Biochemist: Our target is the G5 domain of resuscitation-promoting factor RpfB from Mycolicibacterium smegmatis, and the binder is an antibody Fv.

Target: VTRMRIEKVTERVPLAPGNERIEDPTMNMSRQVVEDPGAPGLQDVTFAIAKVNGVETGRLPVANQVIEPARNGVLRVGAKP

Starting Fv: VH: QVQLQESGPGLVKPSETLSLTCTVSGFSISDYDLHWVRQAPGKGLEWLGVINKGGVTYYNTPFTSRLTISVDTSKNQFSLKLSSVTAADTAVYYCARLDQLVLDHWGQGTLVTVSS VL: EIVLTQSPDFQSVTPKEKVTITCRASQSVNIFLHWYQQKPDQSPKLLIKHASQLESGIPSRFSGSGSGTDFTLTINSLEAEDAATYYCQQTMFYPYTFGQGTKLEIK

Predicted structure:
């Protein structure tokens, strides 16, 4: 007999940092410097998980909660021709 | 299926530039952060740097003046150049893909020997 | 830079025994600590991601635990094929760093 079930599970997963760009007219346009690499954050994602005979066959995110926001990185880019 | 493969010369003379290419299949390099890692014979793993999906690079501190990582989106390739090499740069070089802040797929590695 | 210190550096182990490897970070890396297995002449293979999540295709005898600064990889009933060097890696802060490695041998 095939048994299909939907379960909910919450997993803690990363939030990737984004980047902000700052133009520096005193630097050659071919240069870039990472001023702050940033840091990942955390979120809890709740999935609806489909299982067939106890084996996961698919999952869909149905809710999330940010635990710790990511800190965006800062990139300084040269703007001098 | 995701694959990465390093290629380039296995022997480089001191003071010259080491140049490697990573060719990928099963994904677009524009969608992932792309990393280089190396391992000297008998030693541990050393992270070299990254080019992220926005084209921004970050290099490990010892390599900031010598390392260049770049992409060629049209060929689905990214590359490494390490200038002014010495015997200390002899290592197996790996390319790798970052997904969800973990290096989930690695190339098989290519040995580069720096010798006269 | 975040230093990851593994313990032990080397361990000779009898099959079917439980093996515990630790990784200590010099400052918190939250859950962004991962474990790799490397056999001779092979590239590293991801075992555990985000401290405790088993990678698809990896046998369930492998498990990971910890957060912050103290992390553990456990092999619960060692098999001969598990002889390898194991590395932890953090991806919270650049530069990304690896532990020095733990070599496991079979008695």
């Amino acid at each position: 007999v095939t048994r299909m079930r939907i379960e909910k599970v919450t997993e803690r997963v990363p939030l990737a940092p984004g980047n902000e760009r700052i133009e520096d007219p005193t630097m050659n346009m071919s240069r870039q410097v990472v001023e702050d690499p940033g840091a990942p954050g955390l979120q809890d994602v709740t999935f609806a998980i489909a299982k067939v005979n106890g084996v996961e066959t698919g999952r869909l995110p149905v809710a999330n909660q940010v635990i710790e926001p990511a800190r965006n990185g800062v990139l300084r880019v040269g703007a001098k021709p | 299926q995701v694959q990465l493969q390093e290629s380039g010369p296995g022997l480089v003379k001191p003071s010259e530039t080491l140049s490697l290419t990573c060719t990928v299949s099963g994904f677009s390099i524009s969608d992932y952060d792309l990393h280089w890692v190396r391992q000297a014979p008998g030693k541990g793993l050393e992270w070299l740097g990254v080019i992220n999906k926005g084209g921004v690079t970050y290099y490990n501190t010892p390599f900031t003046s010598r390392l260049t990582i770049s992409v060629d989106t049209s060929k689905n390739q990214f590359s490494l150049k390490l200038s002014s090499v010495t015997a200390a740069d002899t290592a197996v070089y790996y390319c790798a893909r970052l997904d969800q802040l973990v290096l989930d797929h690695w190339g098989q590695g290519t040995l580069v020997t720096v010798s006269s | 830079e975040i230093v990851l210190t593994q313990s032990p550096d080397f361990q000779s182990v009898t099959p079917k025994e439980k093996v515990t490897i630790t990784c200590r970070a010099s400052q918190s890396v939250n859950i962004f600590l991962h474990w790799y297995q490397q056999k001779p002449d092979q590239s590293p293979k991801l075992l555990i991601k985000h401290a405790s999540q088993l990678e698809s295709g990896i046998p369930s005898r492998f498990s990971g635990s910890g957060s912050g600064t103290d992390f553990t990889l456990t092999i619960n009933s060692l098999e001969a094929e598990d002889a390898a060097t194991y590395y932890c890696q953090q991806t919270m802060f650049y530069p990304y760093t690896f532990g020095q490695g733990t070599k496991l041998e079979i008695k």

Where is the site?

Structural biologist: It spans strands and loops, mainly around target residues Glu11 to Asn19 and Gln32 to Leu42. H: and L: mark the binder's heavy and light chains, each numbered sequentially; unprefixed residues are the target's. Every structure and binding change here is computed, with no measurement to confirm it.

Biochemist: What does H:Gly54Glu do in CDR-H2?

Structural biologist: The starting Fv cannot be placed reliably, so its contacts are unknown. The edit is predicted to be neutral and is not kept. Placement remains uncertain.

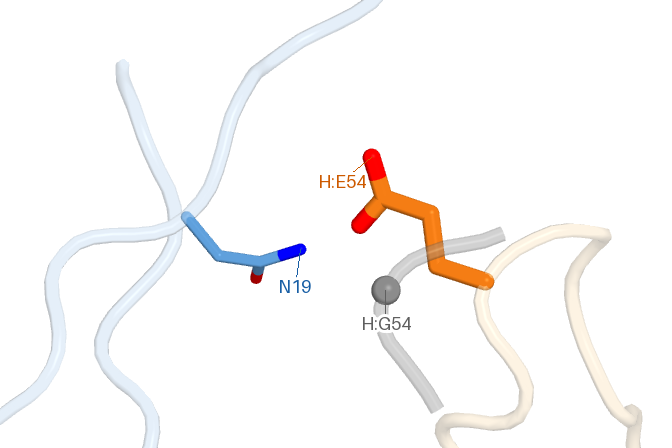
H:Gly54Glu near Asn19, with the old residue gray, the new orange and the target blue. Dashes in these pictures mark polar contacts in a single prediction; only those that persist from model to model count as bonds in the text.

Biochemist: And H:Asn52Ser and H:Thr57Asn in CDR-H2, with L:Ile31Glu in CDR-L1?

Structural biologist: Against the start, that variant is expected to hurt. It swaps two polar side chains and charges a hydrophobic position, but no dependable contacts explain the decline.

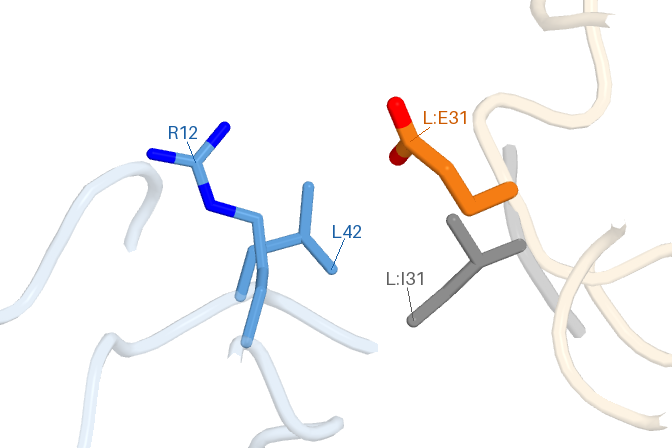
L:Ile31Glu with target Arg12 and Leu42.

Biochemist: What about L:Met92Leu in CDR-L3?

Structural biologist: Replacing flexible methionine with branched leucine is disfavored by the calculation. Neither model is reliable enough to say why.

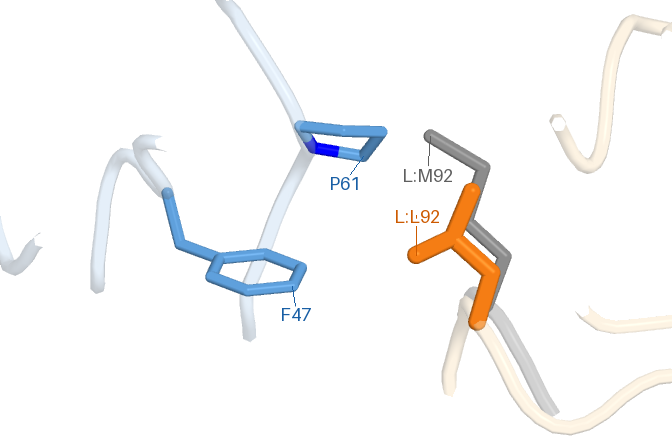
L:Met92Leu, superimposed, with target Phe47 and Pro61.

Biochemist: Suppose we combine H:Asn52Asp, H:Val56Ile and L:Tyr94Lys.

Structural biologist: That adds an acid and some bulk to CDR-H2, and trades a CDR-L3 ring for a positive charge. It is inferior by the score, for no discernible structural reason. The start remains the current lead.

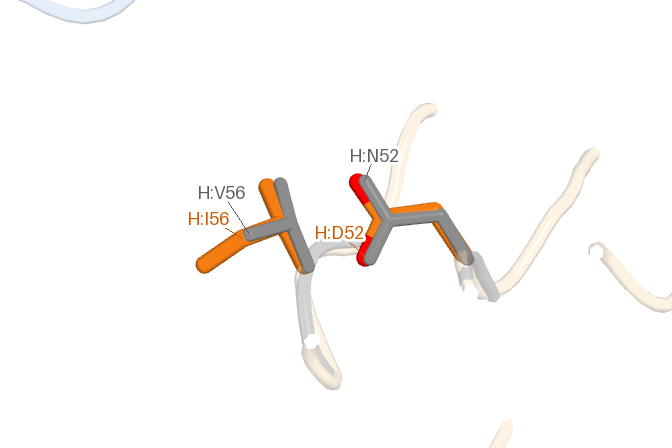
H:Val56Ile and H:Asn52Asp, superimposed, with no target residue near enough to draw.

Biochemist: How about H:Gly54Glu with L:Phe32Met in CDR-L1 and L:Gln53Phe in CDR-L2?

Structural biologist: This variant is predicted to bind more tightly and becomes the current lead. A credible pose appears: H:Glu54 hydrogen-bonds to Asn19, L:Met32 rests against Pro14 and Pro40, and L:Phe53 against Glu11. Pliable methionine may fit those nonpolar proline rings well. H:Gly54Glu alone was neutral, so the light-chain edits probably matter, though neither is isolated.

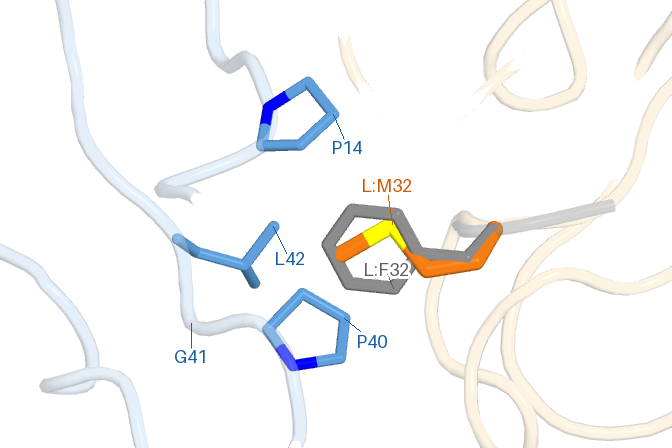
L:Phe32Met with target Pro14, Pro40, Gly41 and Leu42.

Biochemist: What of H:Asn52Arg, H:Glu54Ser and, in CDR-L3, L:Phe93Gln?

Structural biologist: Beforehand, H:Asn52 grazes Asn19, H:Glu54 bonds to it, and L:Phe93 covers Ala39. The set is predicted to be tolerated, without gain, so it is not adopted. H:Arg52 hydrogen-bonds to Asn19 and the Pro17 backbone, and the H:Ser54 backbone to Arg21. Packing against Ala39, Pro37, Leu42 and Val13 is lost, perhaps cancelling the polar gains.

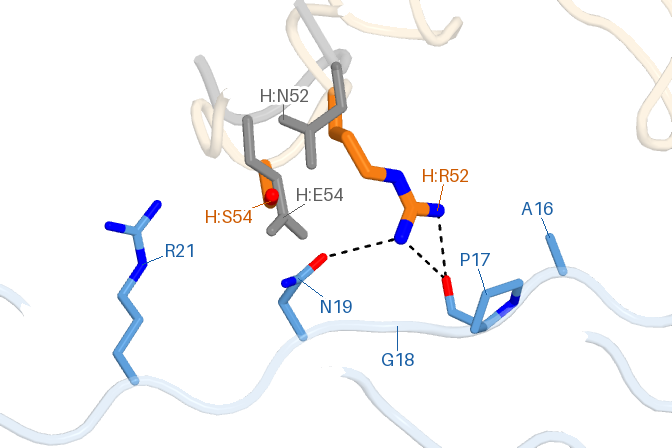
H:Asn52Arg and H:Glu54Ser with target Pro17, Asn19 and Arg21.

Biochemist: And L:Asn30Leu in CDR-L1?

Structural biologist: The asparagine lies against Leu42 and hydrogen-bonds to Glu68. The variant is probably inferior by the score, and the current lead stands. Leucine finds no lasting partner, the pose shifts, and contacts with Asn19, Pro14 and Glu11 drop away. This position may prefer a polar group.

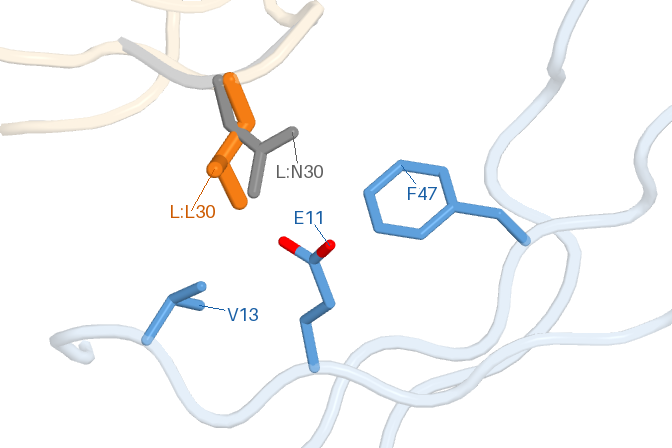
L:Asn30Leu, superimposed, with target Glu11, Val13 and Phe47.

Biochemist: What happens with H:Asn52Tyr, H:Glu54Leu and L:Asn30Arg?

Structural biologist: The old heavy-chain pair meets Asn19, while L:Asn30 meets Leu42 and Glu68. This variant is predicted to bind far more tightly and takes over as the current lead. H:Tyr52 presses on Val34, and H:Val56 leaves Leu75 for Gln32 and Val34. H:Leu54 has no consistent contact. L:Arg30 touches Leu42, hydrogen-bonds to the Pro40 backbone and forms a salt bridge with Glu68. Burying hydrophobic Val34 could explain the gain, but the edits arrive together.

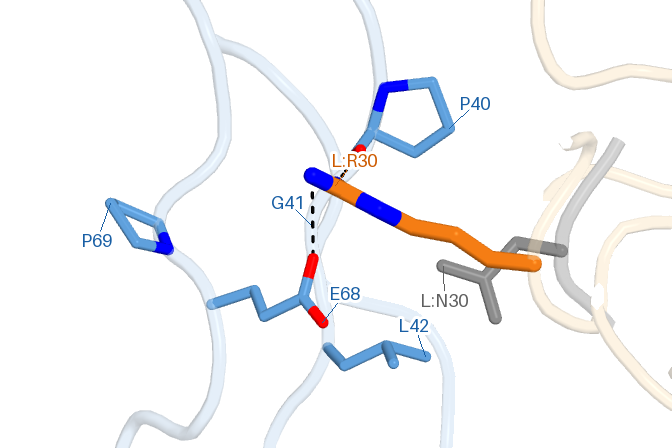
L:Asn30Arg with target Pro40, Leu42 and Glu68.

Biochemist: Then L:Arg30Ser?

Structural biologist: It replaces the arginine engaging Pro40, Leu42 and Glu68. The edit is expected to help slightly and is carried forward. Serine only brushes Leu42, so the salt bridge appears dispensable. Perhaps immobilizing and desolvating arginine costs as much as its bonds return.

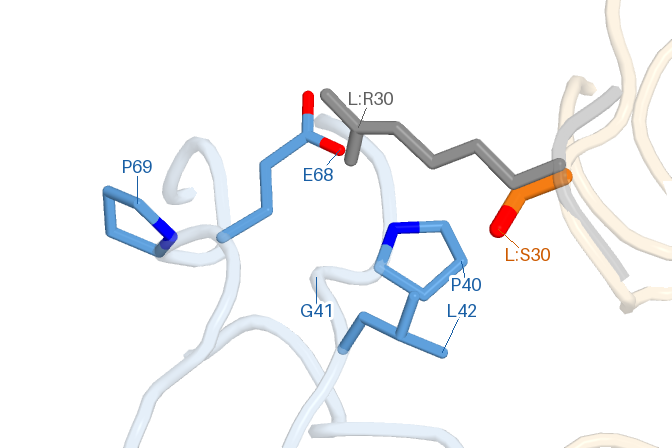
L:Arg30Ser with target Pro40, Leu42 and Glu68.

Biochemist: How does H:Tyr52Val fare?

Structural biologist: The tyrosine sits on Val34. Its replacement is predicted to be severely damaging, and no trustworthy pose remains. Valine is hydrophobic too, but may lack the ring's reach and breadth. Tyrosine stays.

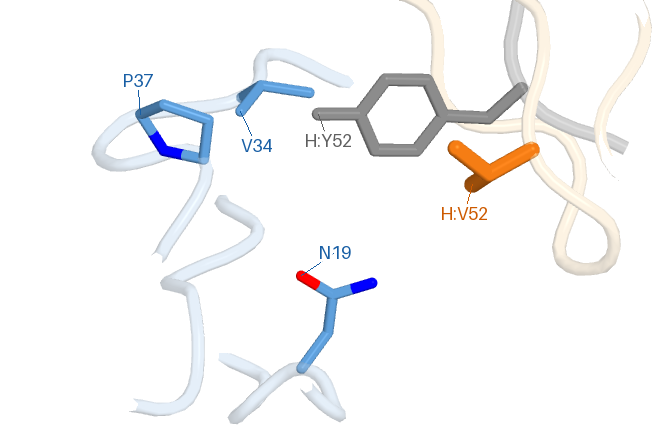
H:Tyr52Val with target Asn19, Val34 and Pro37.

Biochemist: And H:Leu101Tyr in CDR-H3?

Structural biologist: Leucine contacts Pro14 and Pro40. The variant is about level by the score, so leucine stays. Tyrosine keeps both prolines and adds Ala16, suggesting room for a ring. Other contacts rearrange, and H:Tyr52 loses Val34, so that contact alone may not explain its value.

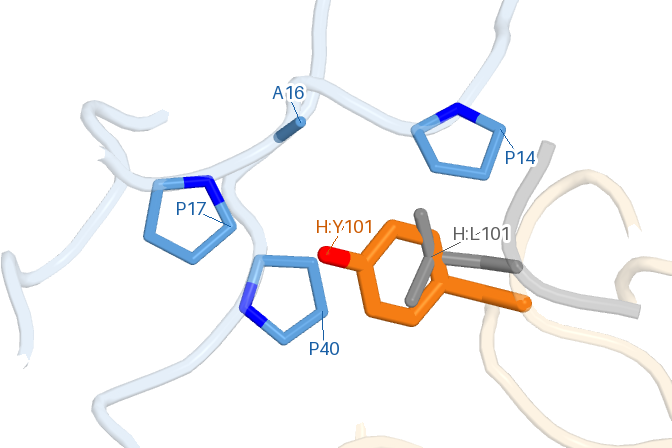
H:Leu101Tyr with target Pro14, Ala16, Pro17 and Pro40.

Biochemist: What about L:Phe93Gln by itself?

Structural biologist: The phenyl ring lies over Ala39. The edit is strongly disfavored by the calculation and is dropped. The Fv can no longer be placed with confidence, possibly because a polar amide covers alanine poorly. Yet it was tolerated alongside H:Arg52 and H:Ser54, whose hydrogen bonds may have compensated.

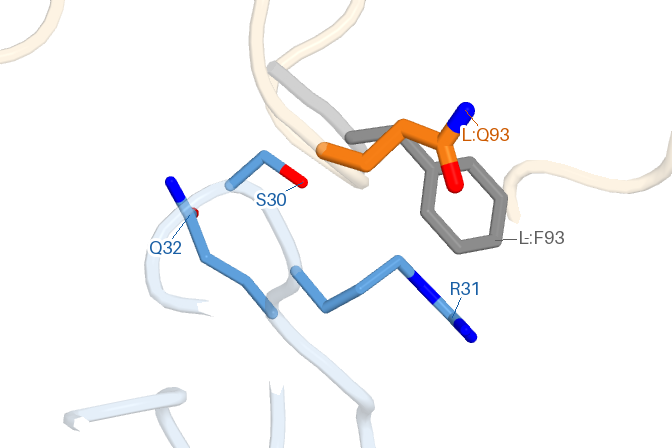
L:Phe93Gln, superimposed, with target Ser30, Arg31 and Gln32.

Biochemist: Consider H:Tyr52His, L:His50Ile in CDR-L2, and L:Tyr94Ser.

Structural biologist: The outgoing residues touch Val34, Pro14 and Pro37, respectively. The variant is predicted to bind much more weakly than the current lead, and its placement is unresolved. Disturbing these ring contacts probably costs packing, though no single edit can be blamed.

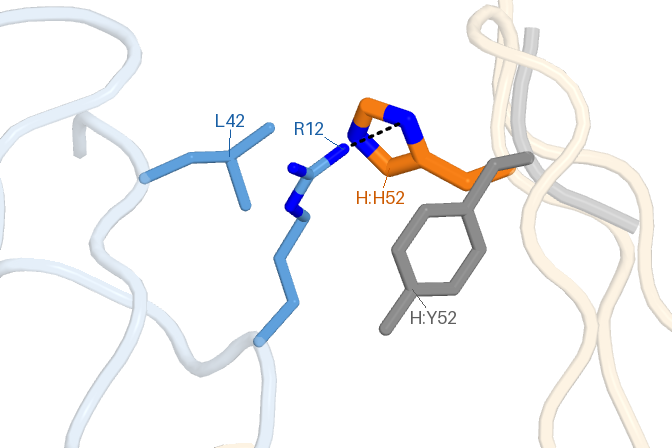
H:Tyr52His, superimposed, with target Arg12 and Leu42.

Biochemist: And H:Tyr52Thr with L:Ser52Asp and L:Met92Arg?

Structural biologist: H:Tyr52 meets Val34 and L:Met92 meets Pro40, while L:Ser52 in CDR-L2 has no regular partner. The combination is expected to hurt greatly and is not kept. The Fv sits differently, with L:Arg92 forming a salt bridge to Asp36 but lying near positively charged Arg71. Neither H:Thr52 nor L:Asp52 holds a contact. Lost packing and charge repulsion may both contribute.

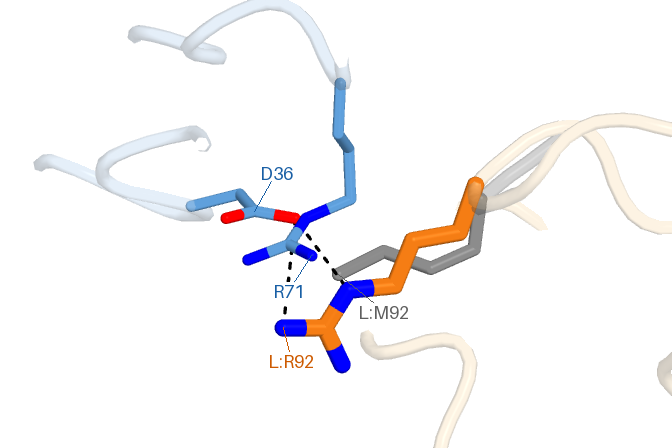
L:Met92Arg, superimposed, with target Asp36 and Arg71.

Biochemist: Which design comes out best overall?

Structural biologist: The one carrying H:Asn52Tyr, H:Gly54Leu, L:Asn30Ser, L:Phe32Met and L:Gln53Phe. It is far superior to the start by the score, with a moderately confident predicted interface.

Final Fv: VH: QVQLQESGPGLVKPSETLSLTCTVSGFSISDYDLHWVRQAPGKGLEWLGVIYKLGVTYYNTPFTSRLTISVDTSKNQFSLKLSSVTAADTAVYYCARLDQLVLDHWGQGTLVTVSS VL: EIVLTQSPDFQSVTPKEKVTITCRASQSVSIMLHWYQQKPDQSPKLLIKHASFLESGIPSRFSGSGSGTDFTLTINSLEAEDAATYYCQQTMFYPYTFGQGTKLEIK

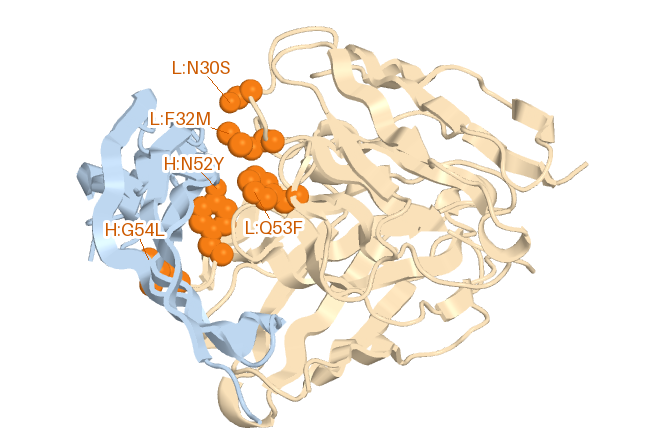
The final complex, with the target pale blue, the binder pale orange and side chains differing from the start as orange spheres.

Biochemist: So what does this target want?

Structural biologist: The predictions favor broad nonpolar and aromatic packing. H:Tyr52, H:Val56 and H:Tyr58 gather around Val34. H:Leu101 and L:Met32 span Pro14 and Pro40, supported by L:Ile31, L:His50 and L:Met92. L:Phe93 covers Ala39, L:Tyr94 covers Pro37, and L:Phe53 leans on Glu11.

The clearest preferences are for the rings of H:Tyr52 and L:Phe93. Position H:101 accepts leucine or tyrosine, while L:30 does best with small, polar serine and probably dislikes leucine. The predictions argue against shrinking H:Tyr52 or making the CDR-L3 packing residues polar or charged, although the evidence on charge comes only from combined edits. Extra hydrogen bonds and salt bridges bring no dependable predicted gain here.